Mutating a minibinder against a Patescibacteria nucleotidyltransferase domain

The target was a polymerase beta nucleotidyltransferase domain-containing protein from the Patescibacteria group.

Target sequence: MKSTDIIIEQLKKTKPQAIILFGSAARGEMGKDSDFDLLVIQETKKDYFDRVREVRAEIRANVPLDIIVLTPKEARELPKKNSFFAQILKEGKLLYGRI

Starting minibinder sequence: MSVREFRFYRRLQERFLRYFKRVLAGRIPLEEVFPRQEGESEEEHRRRLRVKREEVREEKREMPDITDPDELVRIFKERGIPLKSIVAYVLMNE

Backbone model:
């Protein structure tokens, strides 16, 4: 059973629209100190750090994680104005849901 | 870190952003933090990066040594909010 499958099942409790793997794992370049980088897209009115805490609290895996949580609106708009977010969507691999 | 601690740091958001920019400049290439914008020529981007680099240097000199930025990053990592999530927060609020 893959760690990503476990993480996806745990994250479904937050009712995400999409879960995207990005960073070194998506590029096939993991080092021993690399995190699994996840973008979670979900509708929410919470401020950013509360979103991240809520999502992270559902994960019971003992792997290093780096989690970004955007609303669908933010996921559409931020890449148009900031290539940090554009690069995430360009290199990212959709693990669950739809963008 | 508690919700109260995050809210405290949000009230100091401008100082947080300066601390995080200083950490970013030391940990992530500056062009990755401030990538080329649409419609910006390569020359314009280089000029903007020079301005940003100077701003980071000035912020490092101005910031009182009340909280080590590396310790803030370590605390966030211990709470499950590591570096790229912090970068996203900073960029969302620019």
């Amino acid at each position: 059973m893959k760690s990503t499958d476990i993480i996806i099942e745990q994250l479904k409790k937050t009712k995400p629209q999409a879960i995207i793997l990005f960073g070194s794992a998506a590029r096939g370049e993991m080092g021993k100190d690399s995190d699994f980088d996840l973008l979670v897209i979900q509708e929410t009115k919470k401020d950013y750090f509360d979103r991240v805490r809520e999502v992270r609290a559902e994960i019971r895996a003992n792997v290093p994680l780096d989690i970004i949580v955007l609303t669908p609106k933010e996921a559409r708009e931020l890449p148009k104005k900031n290539s940090f977010f554009a690069q995430i969507l360009k290199e990212g691999k959709l693990l669950y849901g739809r963008i | 870190m508690s919700v109260r601690e995050f809210r405290f740091y949000r009230r100091l958001q401008e100082r947080f952003l300066r601390y995080f920019k200083r950490v970013l400049a030391g940990r992530i290439p500056l062009e990755e933090v401030f990538p080329r914008q649409e419609g910006e020529s390569e020359e314009e981007h280089r000029r903007r990066l020079r301005v940003k680099r100077e701003e980071v240097r000035e912020e490092k000199r101005e910031m009182p040594d009340i909280t080590d930025p590396d310790e803030l990053v370590r605390i966030f990592k211990e709470r499950g909010i590591p570096l790229k999530s912090i970068v996203a927060y900073v960029l969302m609020n620019e």

All the structures and effects described here were predicted by a model, and none was checked by experiment.

The first variant, E59Q, ranked about level with the starting design and was not kept. It removed a negative charge from the binder's second helix, but the binder could not be placed reliably on the target with either side chain.

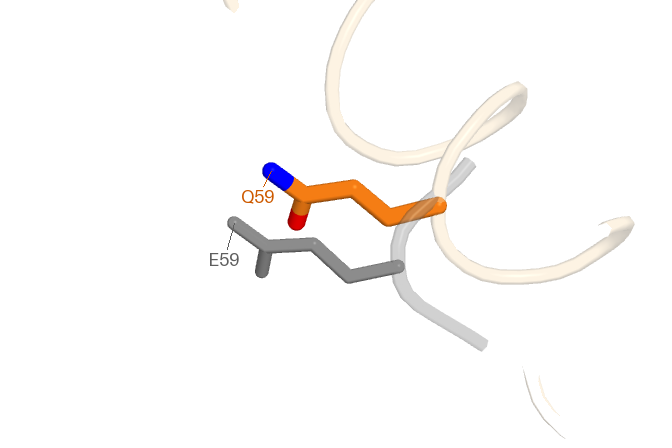
E59Q, with the old binder laid onto the new pose and no target residue close enough to draw; close-ups show old side chains in gray, new ones in orange and target residues in blue. Throughout, dashed lines are the polar contacts of just the one model drawn; a bond that most other predictions lack is treated as absent in the text.

P82G was predicted to boost binding greatly and became the working design. The binder now had a credible placement, in which G82, in a loop, only grazed the target's D66. So slight a contact hardly explained the gain. Proline restricts the backbone while glycine frees it, so the mutation may have let the loop and the neighboring fourth helix settle against the target.

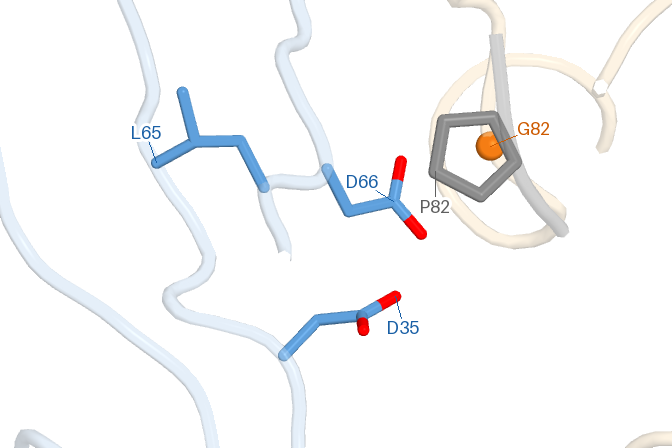
P82G with target residues D35, L65 and D66.

With M1R, predicted binding was essentially unchanged. Methionine at the binder's N-terminus had brushed the target's R53, and arginine found no lasting partner. That contact seemed dispensable, and the mutation was not carried forward.

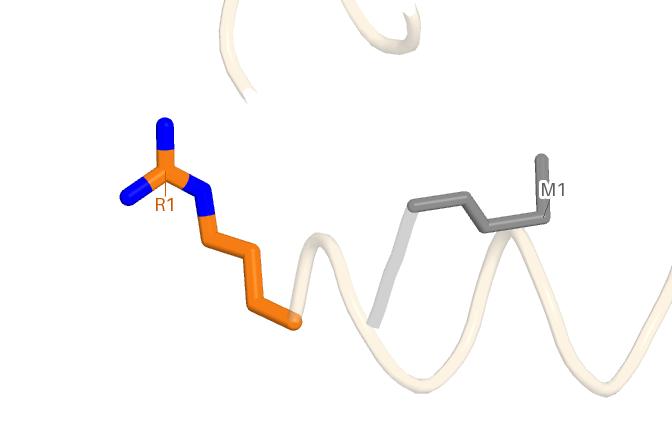
M1R, with the old binder laid onto the new pose.

I66V also left the ranking about where it was and was set aside. It shortened a hydrophobic side chain in a binder loop, where neither version stayed in contact with the target.

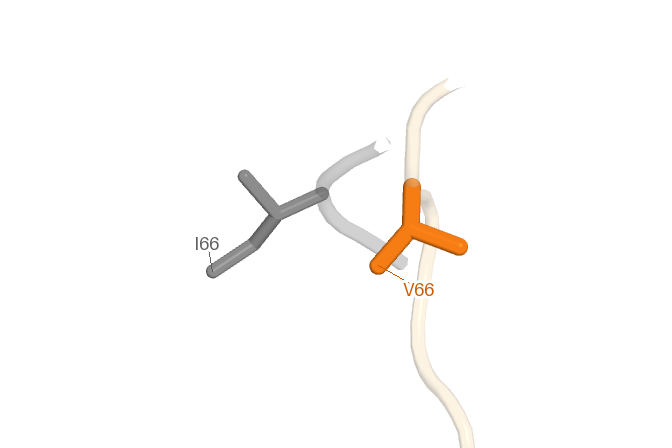
I66V, with no target residue near enough to draw.

The next variant combined I81S and G82S, and the modelled interface deteriorated sharply. The binder's I81 had rested against the target's F49 and R53; with the two serines, the binder lost its reliable placement. Either the loss of hydrophobic bulk at 81 or reduced backbone freedom at 82 could have been responsible.

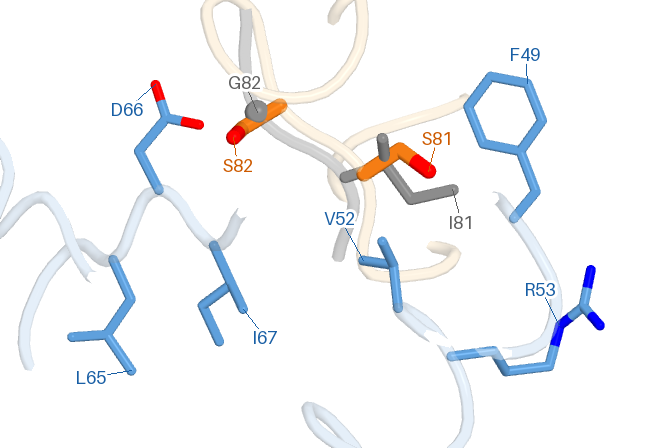
I81S and G82S with target residues including F49, V52, R53 and D66.

G82I together with S85E ranked far worse. The binder's S85 had used its backbone to hydrogen-bond with the target's Y48 and D66, and its hydroxyl to bond with Y48 and the backbone of the target's I67. The variant had no dependable placement. A long, charged glutamate probably fitted this network poorly, but isoleucine could also have strained the loop, so neither mutation could be blamed alone.

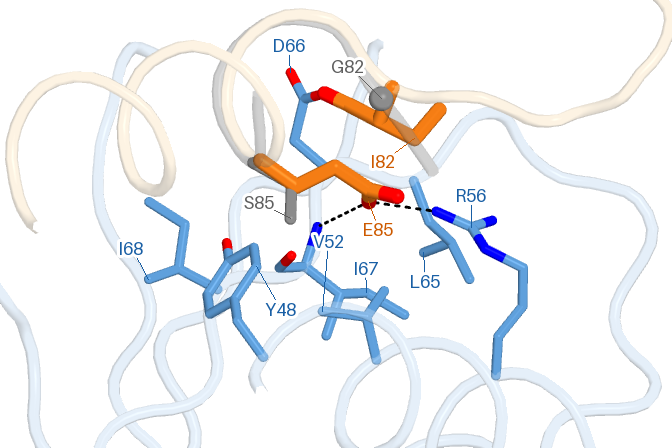
G82I and S85E with target residues including Y48, D66 and I67.

When V51E and P64G were made together, the modelled interface improved greatly, and both joined P82G in the working design. Neither binder position, 51 in the second helix or 64 in a loop, had a steady target contact before or after. Elsewhere, the binder's first helix engaged: F8 and Y9 met the target's F84, and F16 met the target's F49. The binder's P35 gave up its packing against the target's S83 and F84 and its backbone hydrogen bond to S83. This suggested an indirect shift toward better burial of aromatic rings, though each mutation's share remained unknown.

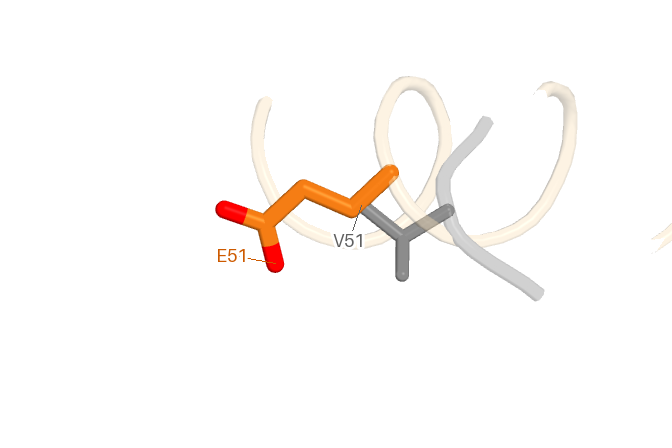
V51E, with the old binder laid onto the new pose.

F34Y made little difference to predicted binding and was not adopted. Both rings at this binder loop position lay against the target's D47, so the added hydroxyl appeared to be tolerated without contributing much.

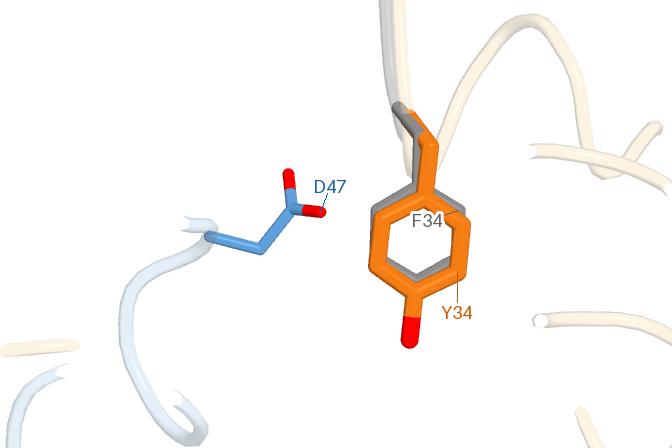
F34Y with target residue D47.

K52H was predicted to diminish binding severely. Lysine in the binder's second helix had lain against the target's D47 and formed salt bridges with both D47 and D50. Histidine, shorter and mostly uncharged, held no steady contact, which suggested that this acidic patch needed reach and positive charge. The first helix also lost its aromatic contacts, while the binder's P35 returned to the target's S83 and F84.

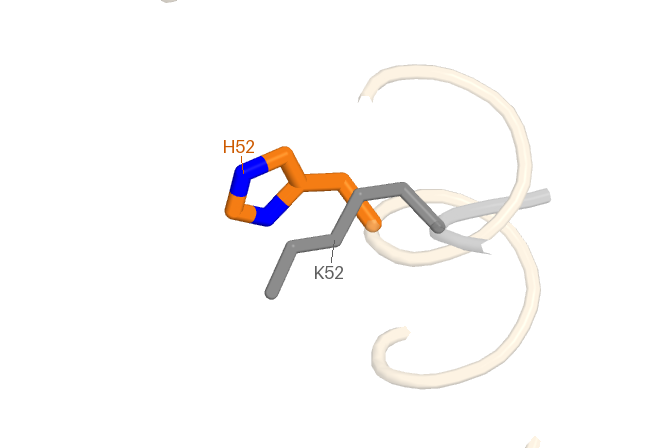
K52H, with the old binder laid onto the new pose.

The K77R variant ranked on a par with the working design, so lysine stayed. From the binder's third helix, either residue made a salt bridge to the target's D35 and a hydrogen bond to the backbone of its L65. Both long, positive side chains seemed able to do the job.

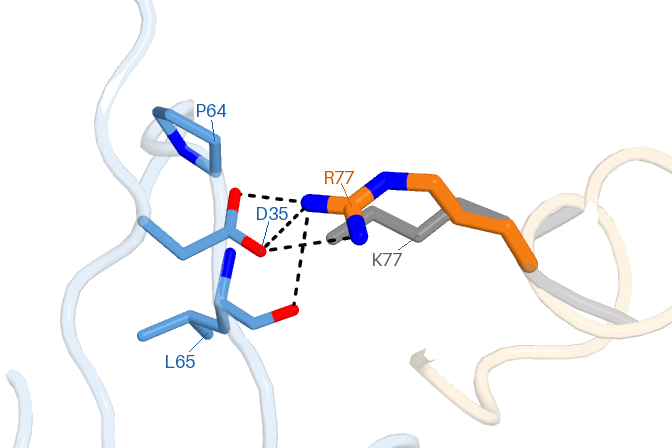
K77R with target residues D35, P64 and L65.

Y9V ranked worse. Tyrosine in the binder's first helix had leaned on the target's F84, which the smaller valine apparently could not reach. The losses spread: the binder's F8 left the target's F84, its F76 left the target's F49, and its K77 lost the hydrogen bond to the target's L65.

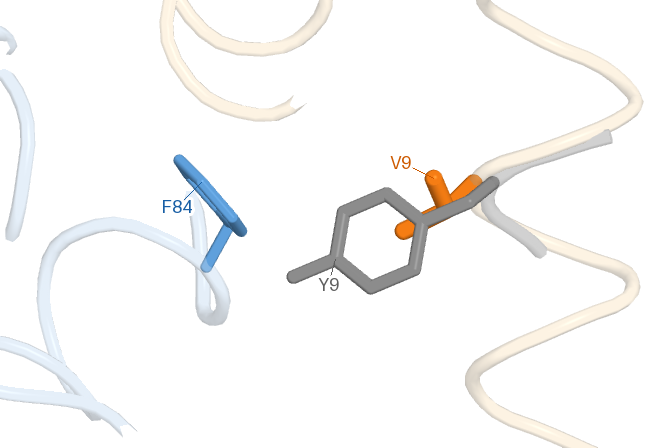
Y9V with target residue F84.

With Q37D, the modelled interface deteriorated markedly. Glutamine in this binder loop had hydrogen-bonded to the backbone of the target's K45. Aspartate bonded to the target's S83 instead, and the bond from binder K77 to target L65 disappeared. Being shorter and lacking an amide to donate a hydrogen bond, aspartate may have drawn the loop into a less favorable position.

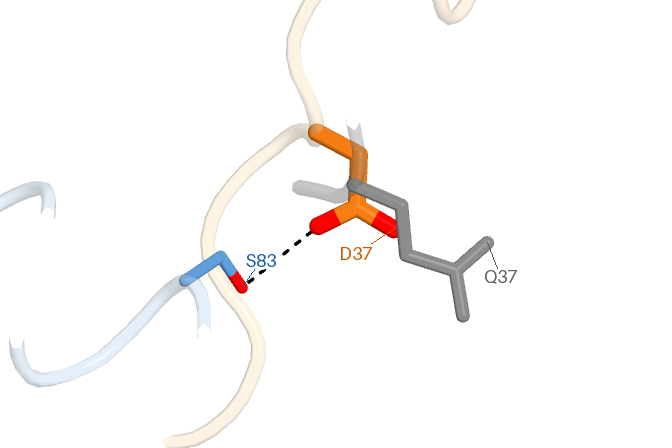
Q37D with target residue S83, the old binder laid onto the new pose.

The F76M variant ranked far below the working design. In the binder's third helix, methionine still touched the target's F49, as phenylalanine had. However, the binder's F8 and Y9 left the target's F84, its F34 left the target's D47, and its P35 went back to the target's S83 and F84. The rigid ring may have supported the wider arrangement in a way that a flexible chain could not.

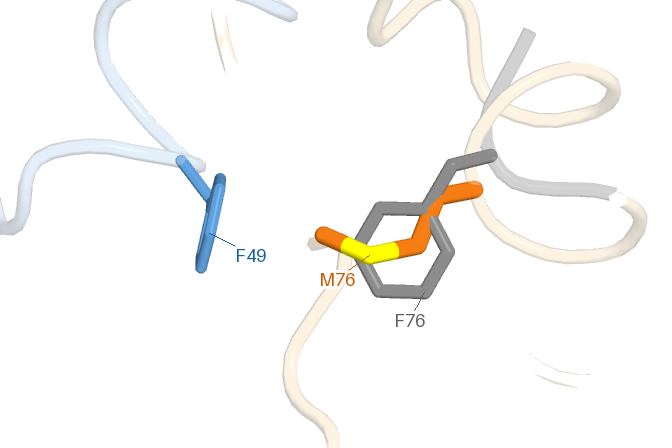
F76M with target residue F49.

Y89F left predicted binding much the same and was not retained. Either ring in the binder's fourth helix sat against the target's Y48 and F49, so the hydroxyl seemed unnecessary. The binder's M92 gained contacts with the target's L70 and F85, while its I81 lost contact with the target's V52.

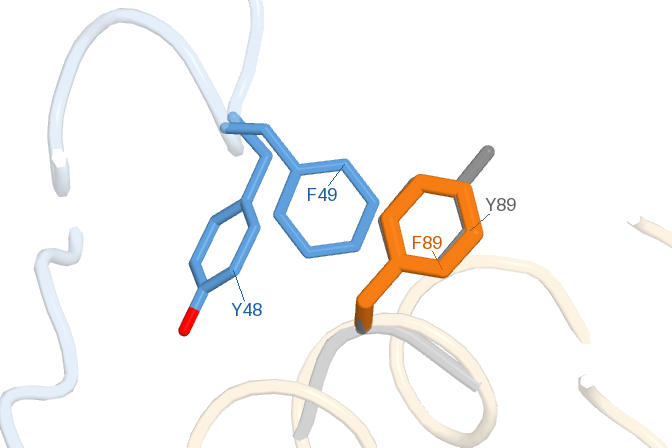
Y89F with target residues Y48 and F49.

At the same position, Y89I was predicted to diminish binding greatly. Isoleucine still reached the target's Y48 and F49, and the binder's M92 and I81 changed contacts just as with Y89F. In addition, binder K84 met target F22, and binder K77 lost its hydrogen bond to target L65. Together, the two variants suggested that this site needed a flat aromatic ring, with hydrophobicity alone falling short.

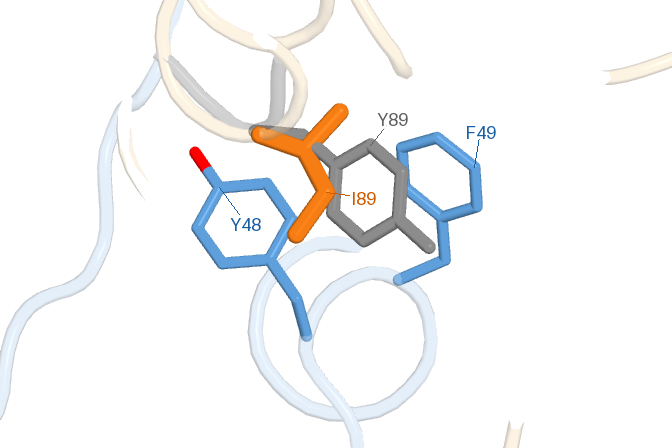
Y89I with target residues Y48 and F49.

F34R ranked far worse. The binder's ring had lain against the target's D47, yet arginine did not pair with that acid and only skimmed the target's S83. Binder K52 lost its packing and salt bridge with D47, and binder K77 lost its bond to target L65, although binder M92 gained the target's L70 and F85. Since tyrosine had been tolerated, a ring at 34 probably helped to hold this region in place.

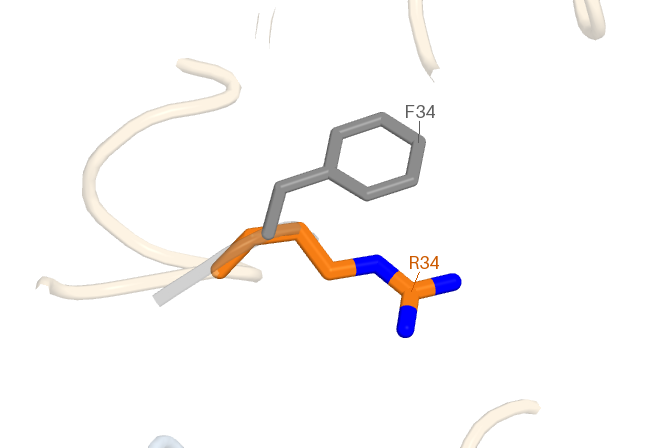
F34R, with the old binder laid onto the new pose.

After M92D, the modelled interface deteriorated steeply. Methionine in the binder's fourth helix had nestled against the target's Y48 and L78. Aspartate gave up that packing and put a negative charge near the target's E74, both likely penalties. Binder K77 also lost its bond to target L65 and binder I81 left target V52, while binder K84 gained contact with target F22.

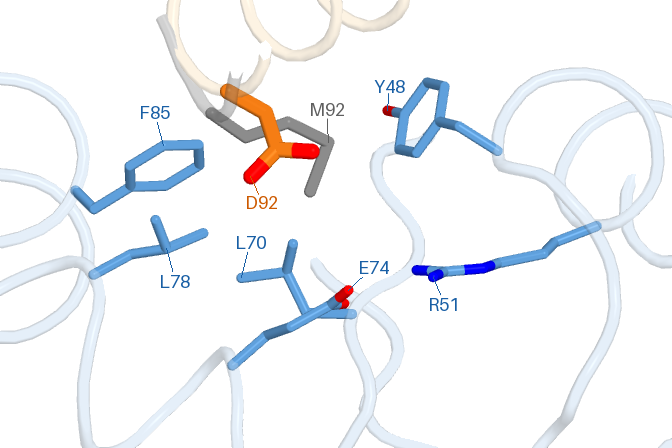
M92D with target residues including Y48, E74 and L78.

The best design overall carried V51E, P64G and P82G. It ranked far better than the start and had a confidently predicted interface.

Final sequence: MSVREFRFYRRLQERFLRYFKRVLAGRIPLEEVFPRQEGESEEEHRRRLREKREEVREEKREMGDITDPDELVRIFKERGIGLKSIVAYVLMNE

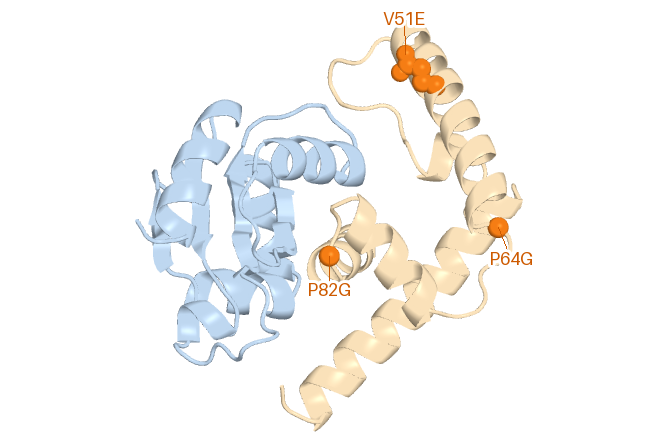
The whole final complex, with the target in pale blue, the binder in pale orange and side chains that differ from the start as orange spheres.

The predictions favored a binder that covered the target's aromatic residues with rings and other hydrophobic groups. The binder's F8, Y9, V87 and L91 gathered around the target's F84, its F16, F76, I81 and Y89 around the target's F49, and its Y89 and M92 against the target's Y48. Rings were preferred at binder positions 9, 34, 76 and 89, with phenylalanine or tyrosine serving at 34 and 89.

Among polar contacts, the predictions favored a long, positive side chain at binder position 52 for the target's D47 and D50, lysine or arginine at 77 for the target's D35 and L65, and glutamine at 37 for the backbone of the target's K45. They also favored glycine at binder position 82, just before residues 83 to 85, whose backbone bonded to the target's D66. The binder's I81 and S85 looked worth preserving, though neither was mutated alone. The changes to avoid were proline at binder position 82, histidine at 52, aspartate at 37 or 92, and non-aromatic replacements for the interface rings, even where the replacement still touched the same target residues.